Student: The target is a LIM zinc-binding domain-containing protein from Rhabditomorpha.

Target sequence: MPPAEKCALCVKNVYRAEQFQCFGLLYHVNCFRCAECKQALRVEKANRSKTGELYCKVHFKLLEERQKRKMEEEENNNNCTIPAQIIIEP

Starting minibinder: MPNMSRDELYNYAANRFQYLQRMLQNPDEITPDELEEIEPVLDELQEIFEQLLQQPDDDDDDRDFLRKYYGNLQKLKEIFREVKKKKS

The predicted pose of the binder on its target:
Amino acid sequence: MPPAEKCALCVKNVYRAEQFQCFGLLYHVNCFRCAECKQALRVEKANRSKTGELYCKVHFKLLEERQKRKMEEEENNNNCTIPAQIIIEP
Amino acid sequence: MPNMSRDELYNYAANRFQYLQRMLQNPDEITPDELEEIEPVLDELQEIFEQLLQQPDDDDDDRDFLRKYYGNLQKLKEIFREVKKKKS
């Protein structure tokens, strides 16, 4: 029996003939899509978040912009104003 | 009726390319049956990459990357030819 390998996204078996390798992980080709818009991603254009989700260039930039806004809100609120959202520090 | 988008076709080709890399990674261990499996995949990828190269991508970097894939496919074809000669 060949060793079972699992897709990094759906956690189901990926057969050897169909294994799609990227980021040192294995995927089904059909799972290799943007988490936001579900667009199929080329290996050289895929972006992987800290939580392991994949994004196209557009939605990865939006993720970065949301992260920048959270950081700017933290800086602007140094004067005792607390935003509704809690910002996680390292 | 359903057609692959360009990105889907590209990923199909990339997946087939990775398969070829795995099969040709140990050329001395390739069996004649495996050679028969590999040859049509090489031919299919050649046709797919030629088709993709003839259709302009919007981005010059995408065309450059596709040309690198095509060049690497030619290297795999050379390995295949050498293996086939050894096992003749």

Tutor: Every structure here is a prediction, and every verdict on binding is computed from those structures rather than measured.

Student: The first step is Asn11Met in the binder. Is it predicted to bind more tightly or more loosely than its parent, the starting design?

Tutor: More loosely. Asn11, in the binder's first helix, rests against target Phe20 and hydrogen-bonds to the backbone of target Leu41. Methionine cannot make the same bond, and the variant has no reliable docked structure. Its flexible side chain may offer too little in exchange.

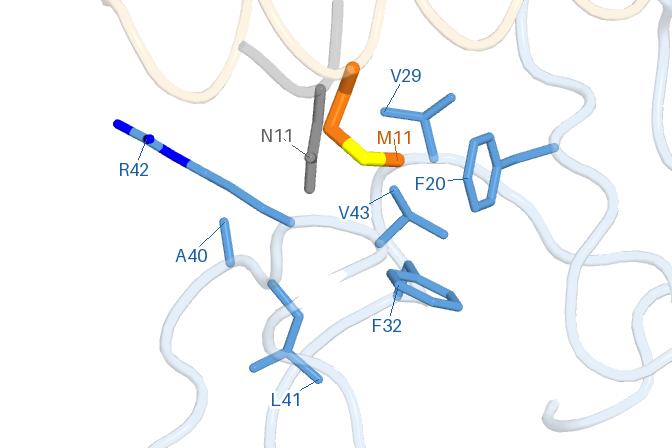
Binder Asn11Met near target Phe20 and Leu41, with the old side chain gray, the new one orange and target residues blue. Throughout, dashed lines are the polar contacts of just the one model drawn; some don't hold up in repeat predictions, and the text doesn't count them.

Student: Is it fair to say that Asn15Ser, Asp57Thr and Tyr69Ser together outperform the parent?

Tutor: No, predicted binding is far weaker. Binder Asn15 hydrogen-bonds to the backbone of target Glu18 and Gln19 and lies against Phe20 and Val29. Binder Asp57, in a loop, forms a salt bridge with target Arg42, while Tyr69, in the third helix, only grazes target Val43. The variant cannot be placed with confidence. Shorter side chains and a lost charge could each contribute.

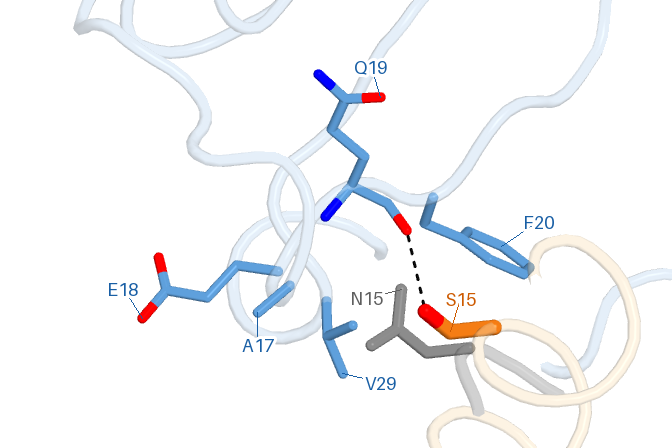
Binder Asn15Ser with target Glu18, Gln19, Phe20 and Val29.

Student: Is Asp57Gln alone worse at binding than the parent?

Tutor: Yes, it is predicted to be worse, and its docking is uncertain. Glutamine remains polar but lacks the negative charge that pairs with target Arg42, which suggests that this salt bridge helps hold the starting design in place.

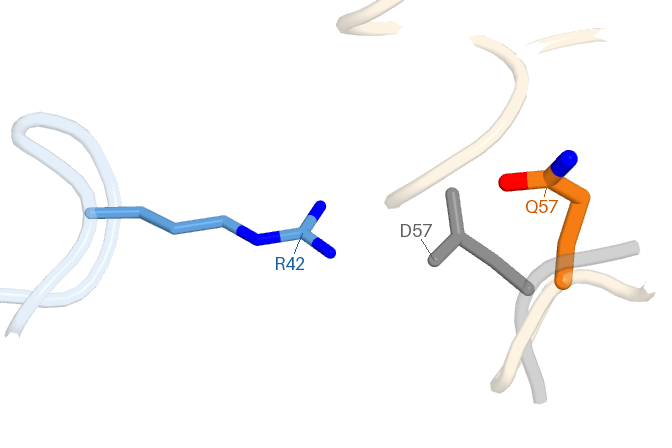
Binder Asp57Gln, overlaid on the parent's pose, beside target Arg42.

Student: Compare Tyr10Leu with the parent. Which is expected to bind more tightly?

Tutor: The parent, by a wide margin. Binder Tyr10 lies against target Arg42 and Glu44 and hydrogen-bonds to the latter. No dependable pose emerges with leucine. It lacks both the hydroxyl and the flat ring, which probably suits the long side chains of these charged residues.

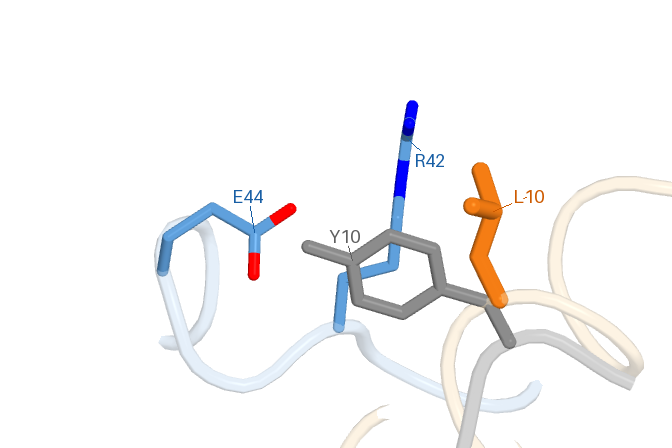
Binder Tyr10Leu with target Arg42 and Glu44.

Student: Where does Asn11Leu stand relative to the parent?

Tutor: Ahead in predicted binding, so it becomes the new parent. Binder position 11 gives up its hydrogen bond to target Leu41, but now reaches target Val29 and Phe32 as well as Phe20. Elsewhere, binder Glu8 gains contact with target Ala40, and binder Tyr10 loses its hydrogen bond to target Glu44. Since methionine fared worse here, being hydrophobic is apparently not enough. Leucine's compact, branched shape may fit this nonpolar patch better.

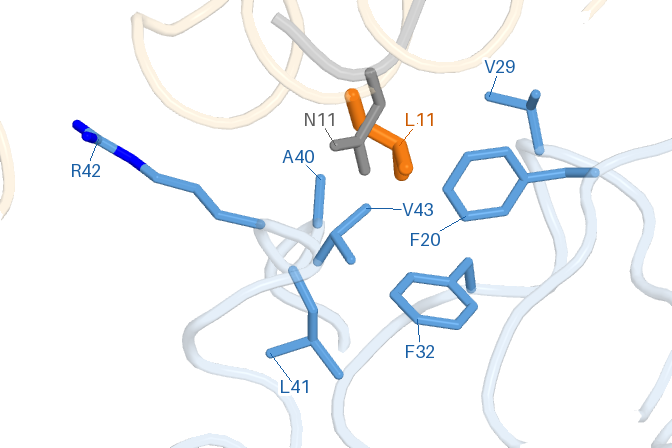
Binder Asn11Leu with target Phe20, Val29, Phe32 and Leu41.

Student: Does Ala14Glu make a tighter or a looser binder than this parent?

Tutor: A much looser one, by prediction. Binder Ala14 sits against target Phe20, and with glutamate the complex has no trustworthy arrangement. A larger, charged side chain beside that ring may be hard to accommodate in this parent.

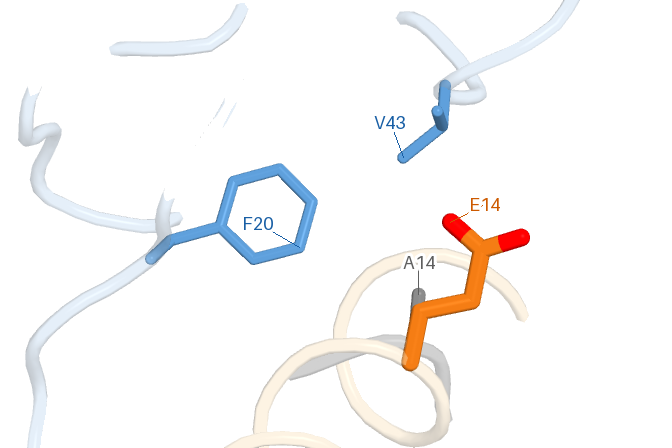
Binder Ala14Glu with target Phe20 and Val43.

Student: Would it be accurate to say that Asn15Tyr, Glu37Met and Asn72Lys together outperform the parent?

Tutor: Yes, they are predicted to, and all three are carried forward. In the parent, binder Asn15 touches target Phe20 and Val29; tyrosine keeps both and extends to target Glu18. Binder positions 37 and 72, in the second and third helices, make no lasting target contact before or after. Binder Asp7 comes to rest against target Arg42, while binder Arg16 and Tyr19 lose their contacts with target Ala17. The broad tyrosine ring is a plausible source of the gain, though this step cannot separate the substitutions.

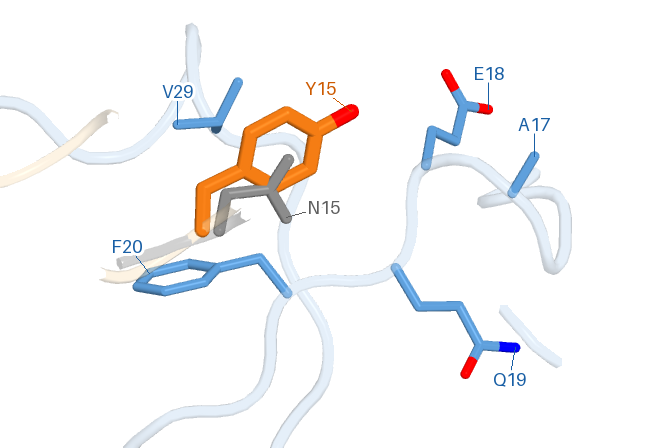
Binder Asn15Tyr with target Glu18, Phe20 and Val29.

Student: Is the combination of Ala14Glu, Tyr15Ala and Leu35Phe worse than the new parent?

Tutor: Yes, far worse in the prediction. Binder Glu14 still touches target Phe20, but Ala15 keeps only Phe20, losing target Glu18 and Val29. Binder position 35, in the second helix, has no steady target contact either way. The binder regains its contacts with target Ala17, yet loses the salt bridge from its Asp62 to target Lys45 and the hydrogen bond from its Arg22 to the backbone of target Gln19. Removing the tyrosine ring may matter, but it is only one of the changes.

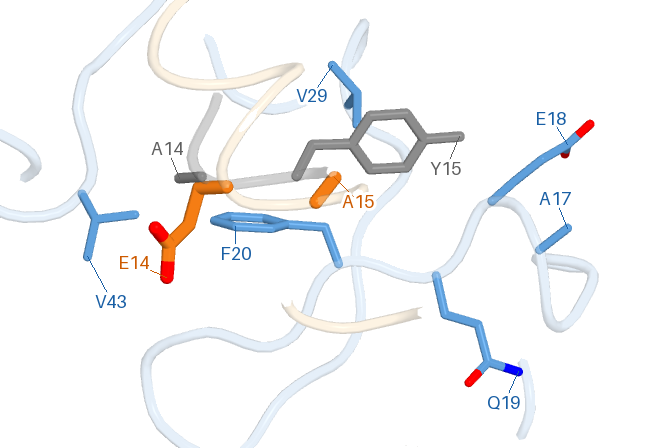
Binder Tyr15Ala and Ala14Glu with target Glu18, Phe20, Val29 and Val43.

Student: Between Tyr10Leu on this parent and the parent itself, which binds more tightly?

Tutor: The parent is strongly favored by the prediction, and the variant again has no convincing pose. Here binder Tyr10 lies on target Arg42 with no hydrogen bond to target Glu44. That points to the ring's contact with arginine as the more likely thing leucine fails to replace.

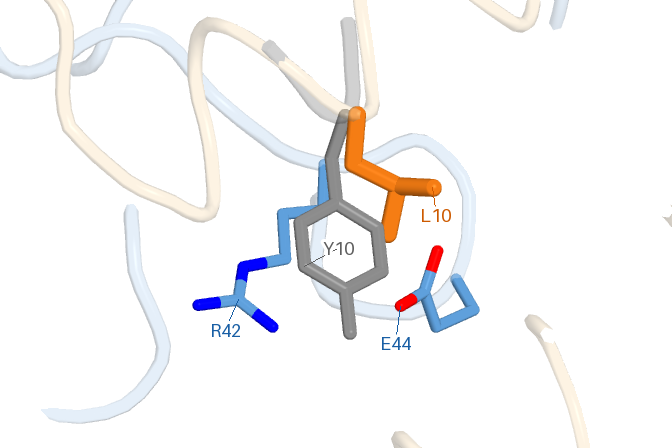
Binder Tyr10Leu, overlaid on the parent's pose, with target Arg42 and Glu44.

Student: And where does Ala14Glu alone stand against this parent?

Tutor: About level in computed binding, so the parent stays. Binder Glu14 keeps target Phe20 and adds Val43, while binder Tyr12 gains contact with target Val29 and a hydrogen bond to Asn30. Against that, binder Asp7 loses its salt bridge to target Arg42, and binder Arg22 its bond to target Gln19. The same substitution was very costly before Tyr15, Met37 and Lys72 arrived, so its effect evidently depends on the rest of the binder.

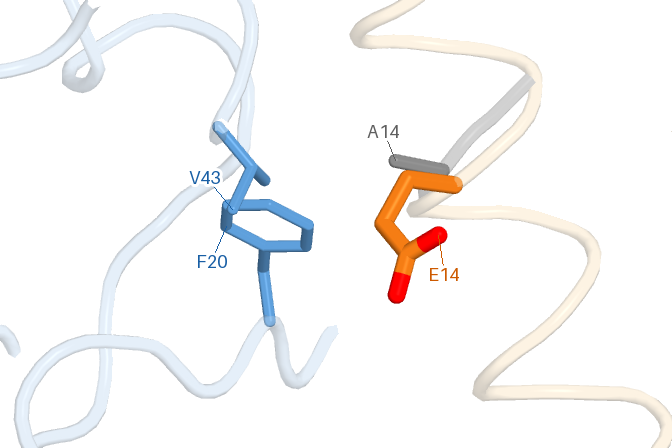
Binder Ala14Glu with target Phe20 and Val43.

Student: Is Ile48Val tighter or looser than the parent?

Tutor: Neither; predicted affinity is about the same, and it is not kept. Binder position 48, in the second helix, has no steady contact with the target as either residue. Binder Asp7 no longer rests against target Arg42, with little apparent consequence.

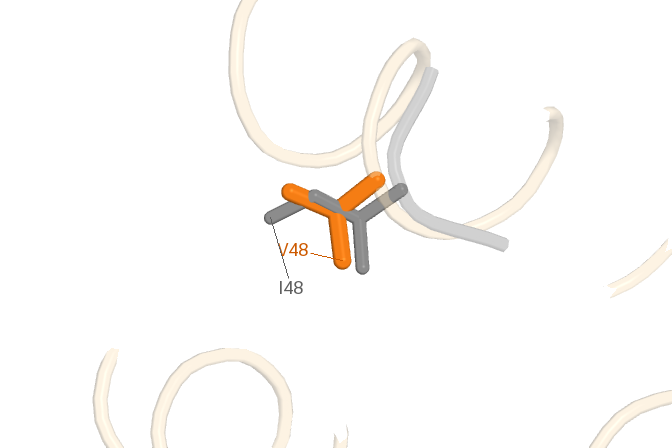
Binder Ile48Val, with no target residue close enough to draw.

Student: Can we say that Ala13Val, Tyr15Ala and Met23Glu together outperform the parent?

Tutor: No, they fall far short in predicted binding. Binder position 13 makes no steady target contact before or after. Binder Glu23 creates a salt bridge to target Arg16, but Ala15 again lets go of target Glu18 and Val29, and binder Arg22 loses its bond to target Gln19. Both variants containing Tyr15Ala fare badly, which implicates the missing ring without isolating it.

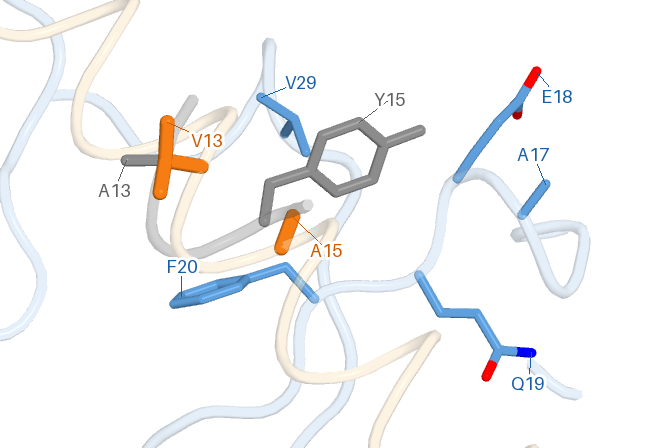
Binder Tyr15Ala and Ala13Val with target Glu18, Phe20 and Val29.

Student: Is Phe17Ala worse at binding than the parent?

Tutor: Yes, it is predicted to be much worse, although neither residue at binder position 17 steadily touches the target. Binder Tyr15 loses target Glu18, and binder Arg22 loses target Gln19, while binder Tyr19 picks up target Arg16. Phe17 may support the first helix from within the binder, so that removing it shifts the binding face.

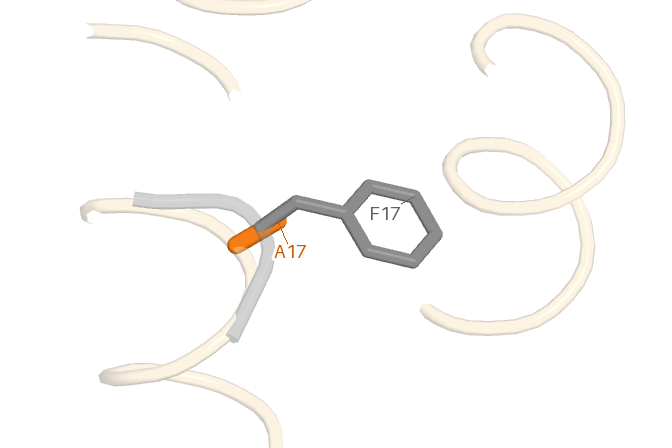
Binder Phe17Ala, with no target residue close enough to draw.

Student: Which should bind more tightly, Gln18His or the parent?

Tutor: The parent, with a large predicted lead. Binder Gln18 lies against Phe20 and Gln21 in a target strand and hydrogen-bonds to the backbone of Gln21. The histidine variant's placement is unreliable. Histidine can form hydrogen bonds too, but its stiffer ring may not reproduce the reach and angle of glutamine's amide.

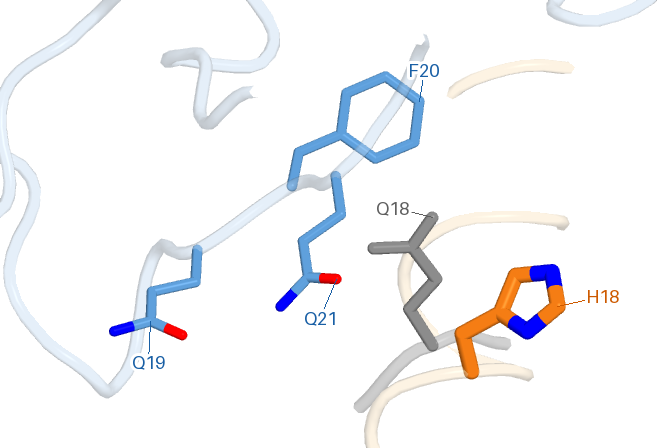
Binder Gln18His, overlaid on the parent's pose, with target Gln19, Phe20 and Gln21.

Student: Where does Glu8Asp stand relative to the parent?

Tutor: Level with it in the prediction, so the parent is unchanged. Binder Asp8 preserves the salt bridge to target Arg33. It loses contact with target Ala40, but binder Asp7 and Leu11 now touch that residue, with Asp7 no longer resting on target Arg42. Either acidic side chain seems to serve.

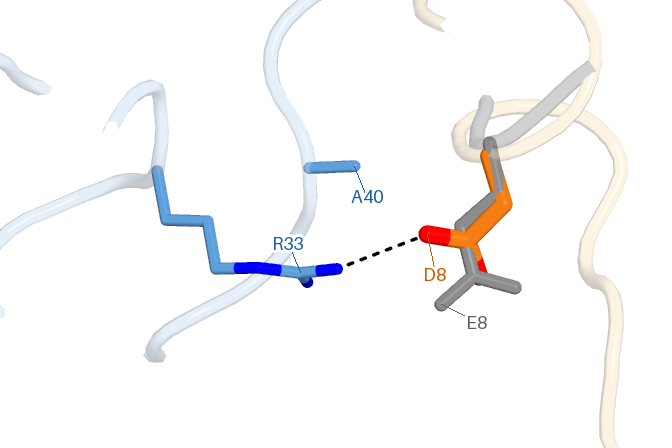
Binder Glu8Asp with target Arg33 and Ala40.

Student: Do Leu11Phe, Gln18Phe and Asp57Tyr together give a tighter or a looser binder?

Tutor: A far looser one is predicted, with no credible docked structure. Aromatic rings replace the binder's leucine against target Phe20, Val29 and Phe32, its hydrogen bond to target Gln21, and its charge facing target Arg42. Crowding or the lost polar partners could explain this, but the blame cannot be divided.

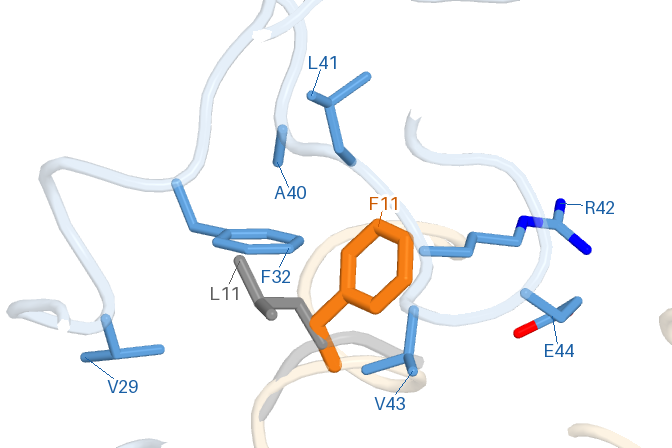
Binder Leu11Phe, overlaid on the parent's pose, with target Val29, Phe32, Ala40 and Leu41.

Student: Is it fair to say that Arg6Phe outperforms the parent?

Tutor: No, it is predicted to underperform badly, and its pose is uncertain. Binder Arg6 sits near target Arg42, so removing one of these like charges might seem helpful. The contacts do not explain the result.

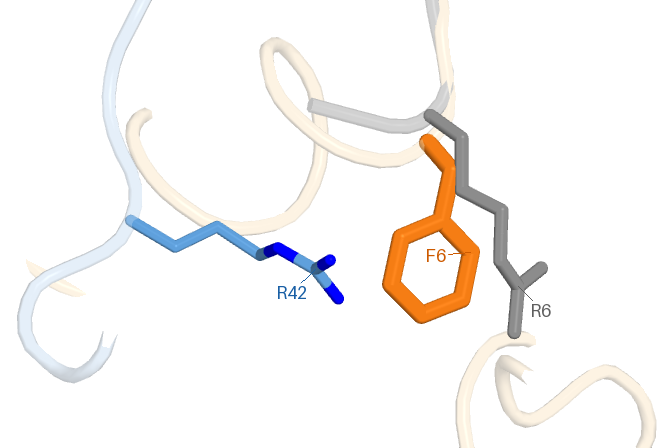
Binder Arg6Phe beside target Arg42.

Student: Is Leu73Phe worse at binding than the parent?

Tutor: No, it is predicted to be better, and it becomes the parent. Binder position 73, in the third helix, has no steady target contact before or after. Binder Tyr12 now touches target Val29 and hydrogen-bonds to Asn30. Binder Arg6 is no longer close to target Arg42, binder Asp7 loses its salt bridge to that residue, and binder Gln18 stops resting on target Gln21. The larger ring may adjust how the binder's helices sit together. Ala14Glu brought the same Tyr12 contacts without a gain, however, so they may not be the whole explanation.

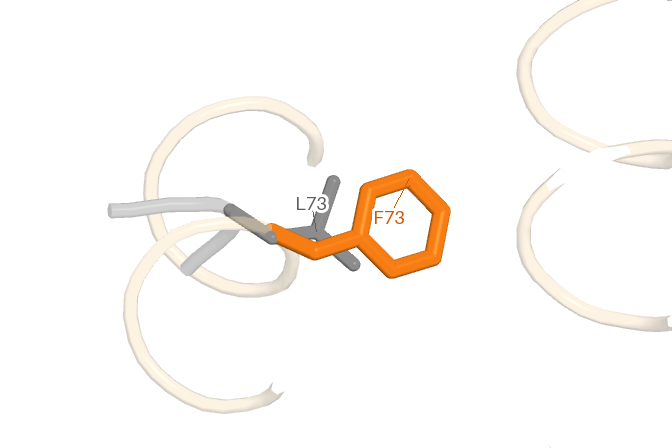
Binder Leu73Phe, with no target residue close enough to draw.

Student: Compare the combination of Tyr10Leu, Ala14Glu and Glu34Asp with this parent. Which binds more tightly?

Tutor: The parent is expected to, by far. Binder Leu10 still touches target Arg42, and binder Glu14 keeps target Phe20 while adding contact with Val43 and a hydrogen bond to its backbone. Binder position 34, in the second helix, remains without a steady target contact. But binder Tyr12 loses target Val29 and Asn30, and binder Asp62 loses target Lys45. Tyr10Leu is the likeliest cause given its record alone, though it is not isolated here.

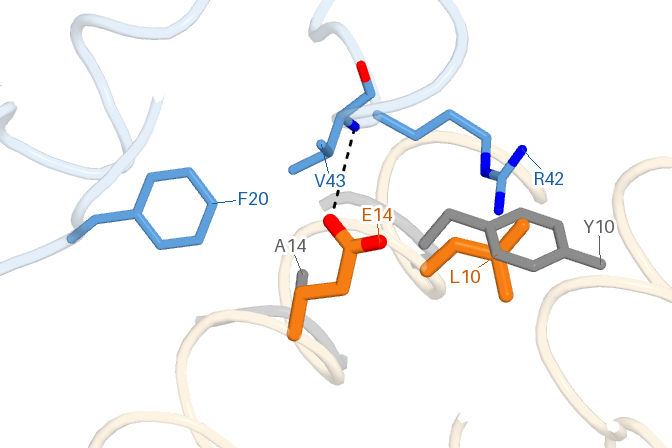
Binder Ala14Glu and Tyr10Leu with target Phe20, Arg42 and Val43.

Student: Which design comes out best overall?

Tutor: The one carrying Asn11Leu, Asn15Tyr, Glu37Met, Asn72Lys and Leu73Phe. It has a confidently modelled interface and is predicted to bind far better than the starting design.

Its sequence is: MPNMSRDELYLYAAYRFQYLQRMLQNPDEITPDELEMIEPVLDELQEIFEQLLQQPDDDDDDRDFLRKYYGKFQKLKEIFREVKKKKS

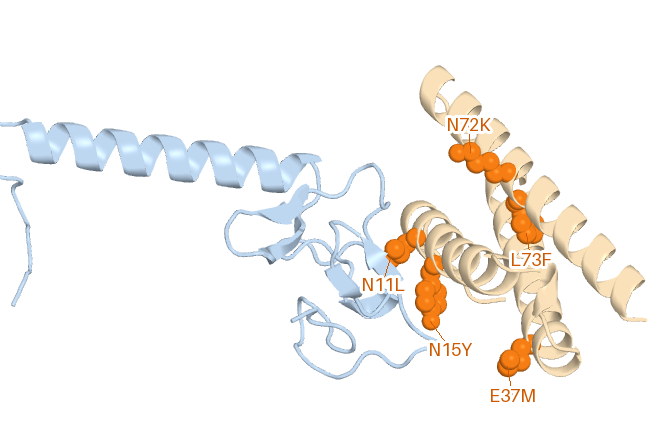
The final complex, with the target pale blue, the binder pale orange and the side chains that differ from the start as orange spheres.

Student: What does this target want from a binder?

Tutor: The predictions favor a first helix that covers target Phe20, Val29 and Phe32. On the binder, that means a branched leucine at position 11, a small alanine at 14, and tyrosine at 15, although the evidence for that tyrosine comes from combined substitutions. Binder Tyr12 extends the contact to target Asn30. Binder Tyr10 supplies a ring against target Arg42, and binder Gln18 an amide for the backbone of target Gln21.

Around this patch, the predictions favor acidic partners for the target's positive charges: glutamate or aspartate at binder position 8 for target Arg33, and binder Asp62 for target Arg42 and Lys45. Binder Asp57 helps in the starting design, though it is not among the final contacts. Binder Phe65 rests on target Glu44, but was never varied. Phenylalanines at binder positions 17 and 73 are also favored, probably as structural support.

In the binder, the predictions argue against methionine at 11, leucine at 10, histidine at 18, phenylalanine at 6, alanine at 17 and, less certainly, small residues at 15. Glutamate at 14 is at best tolerated.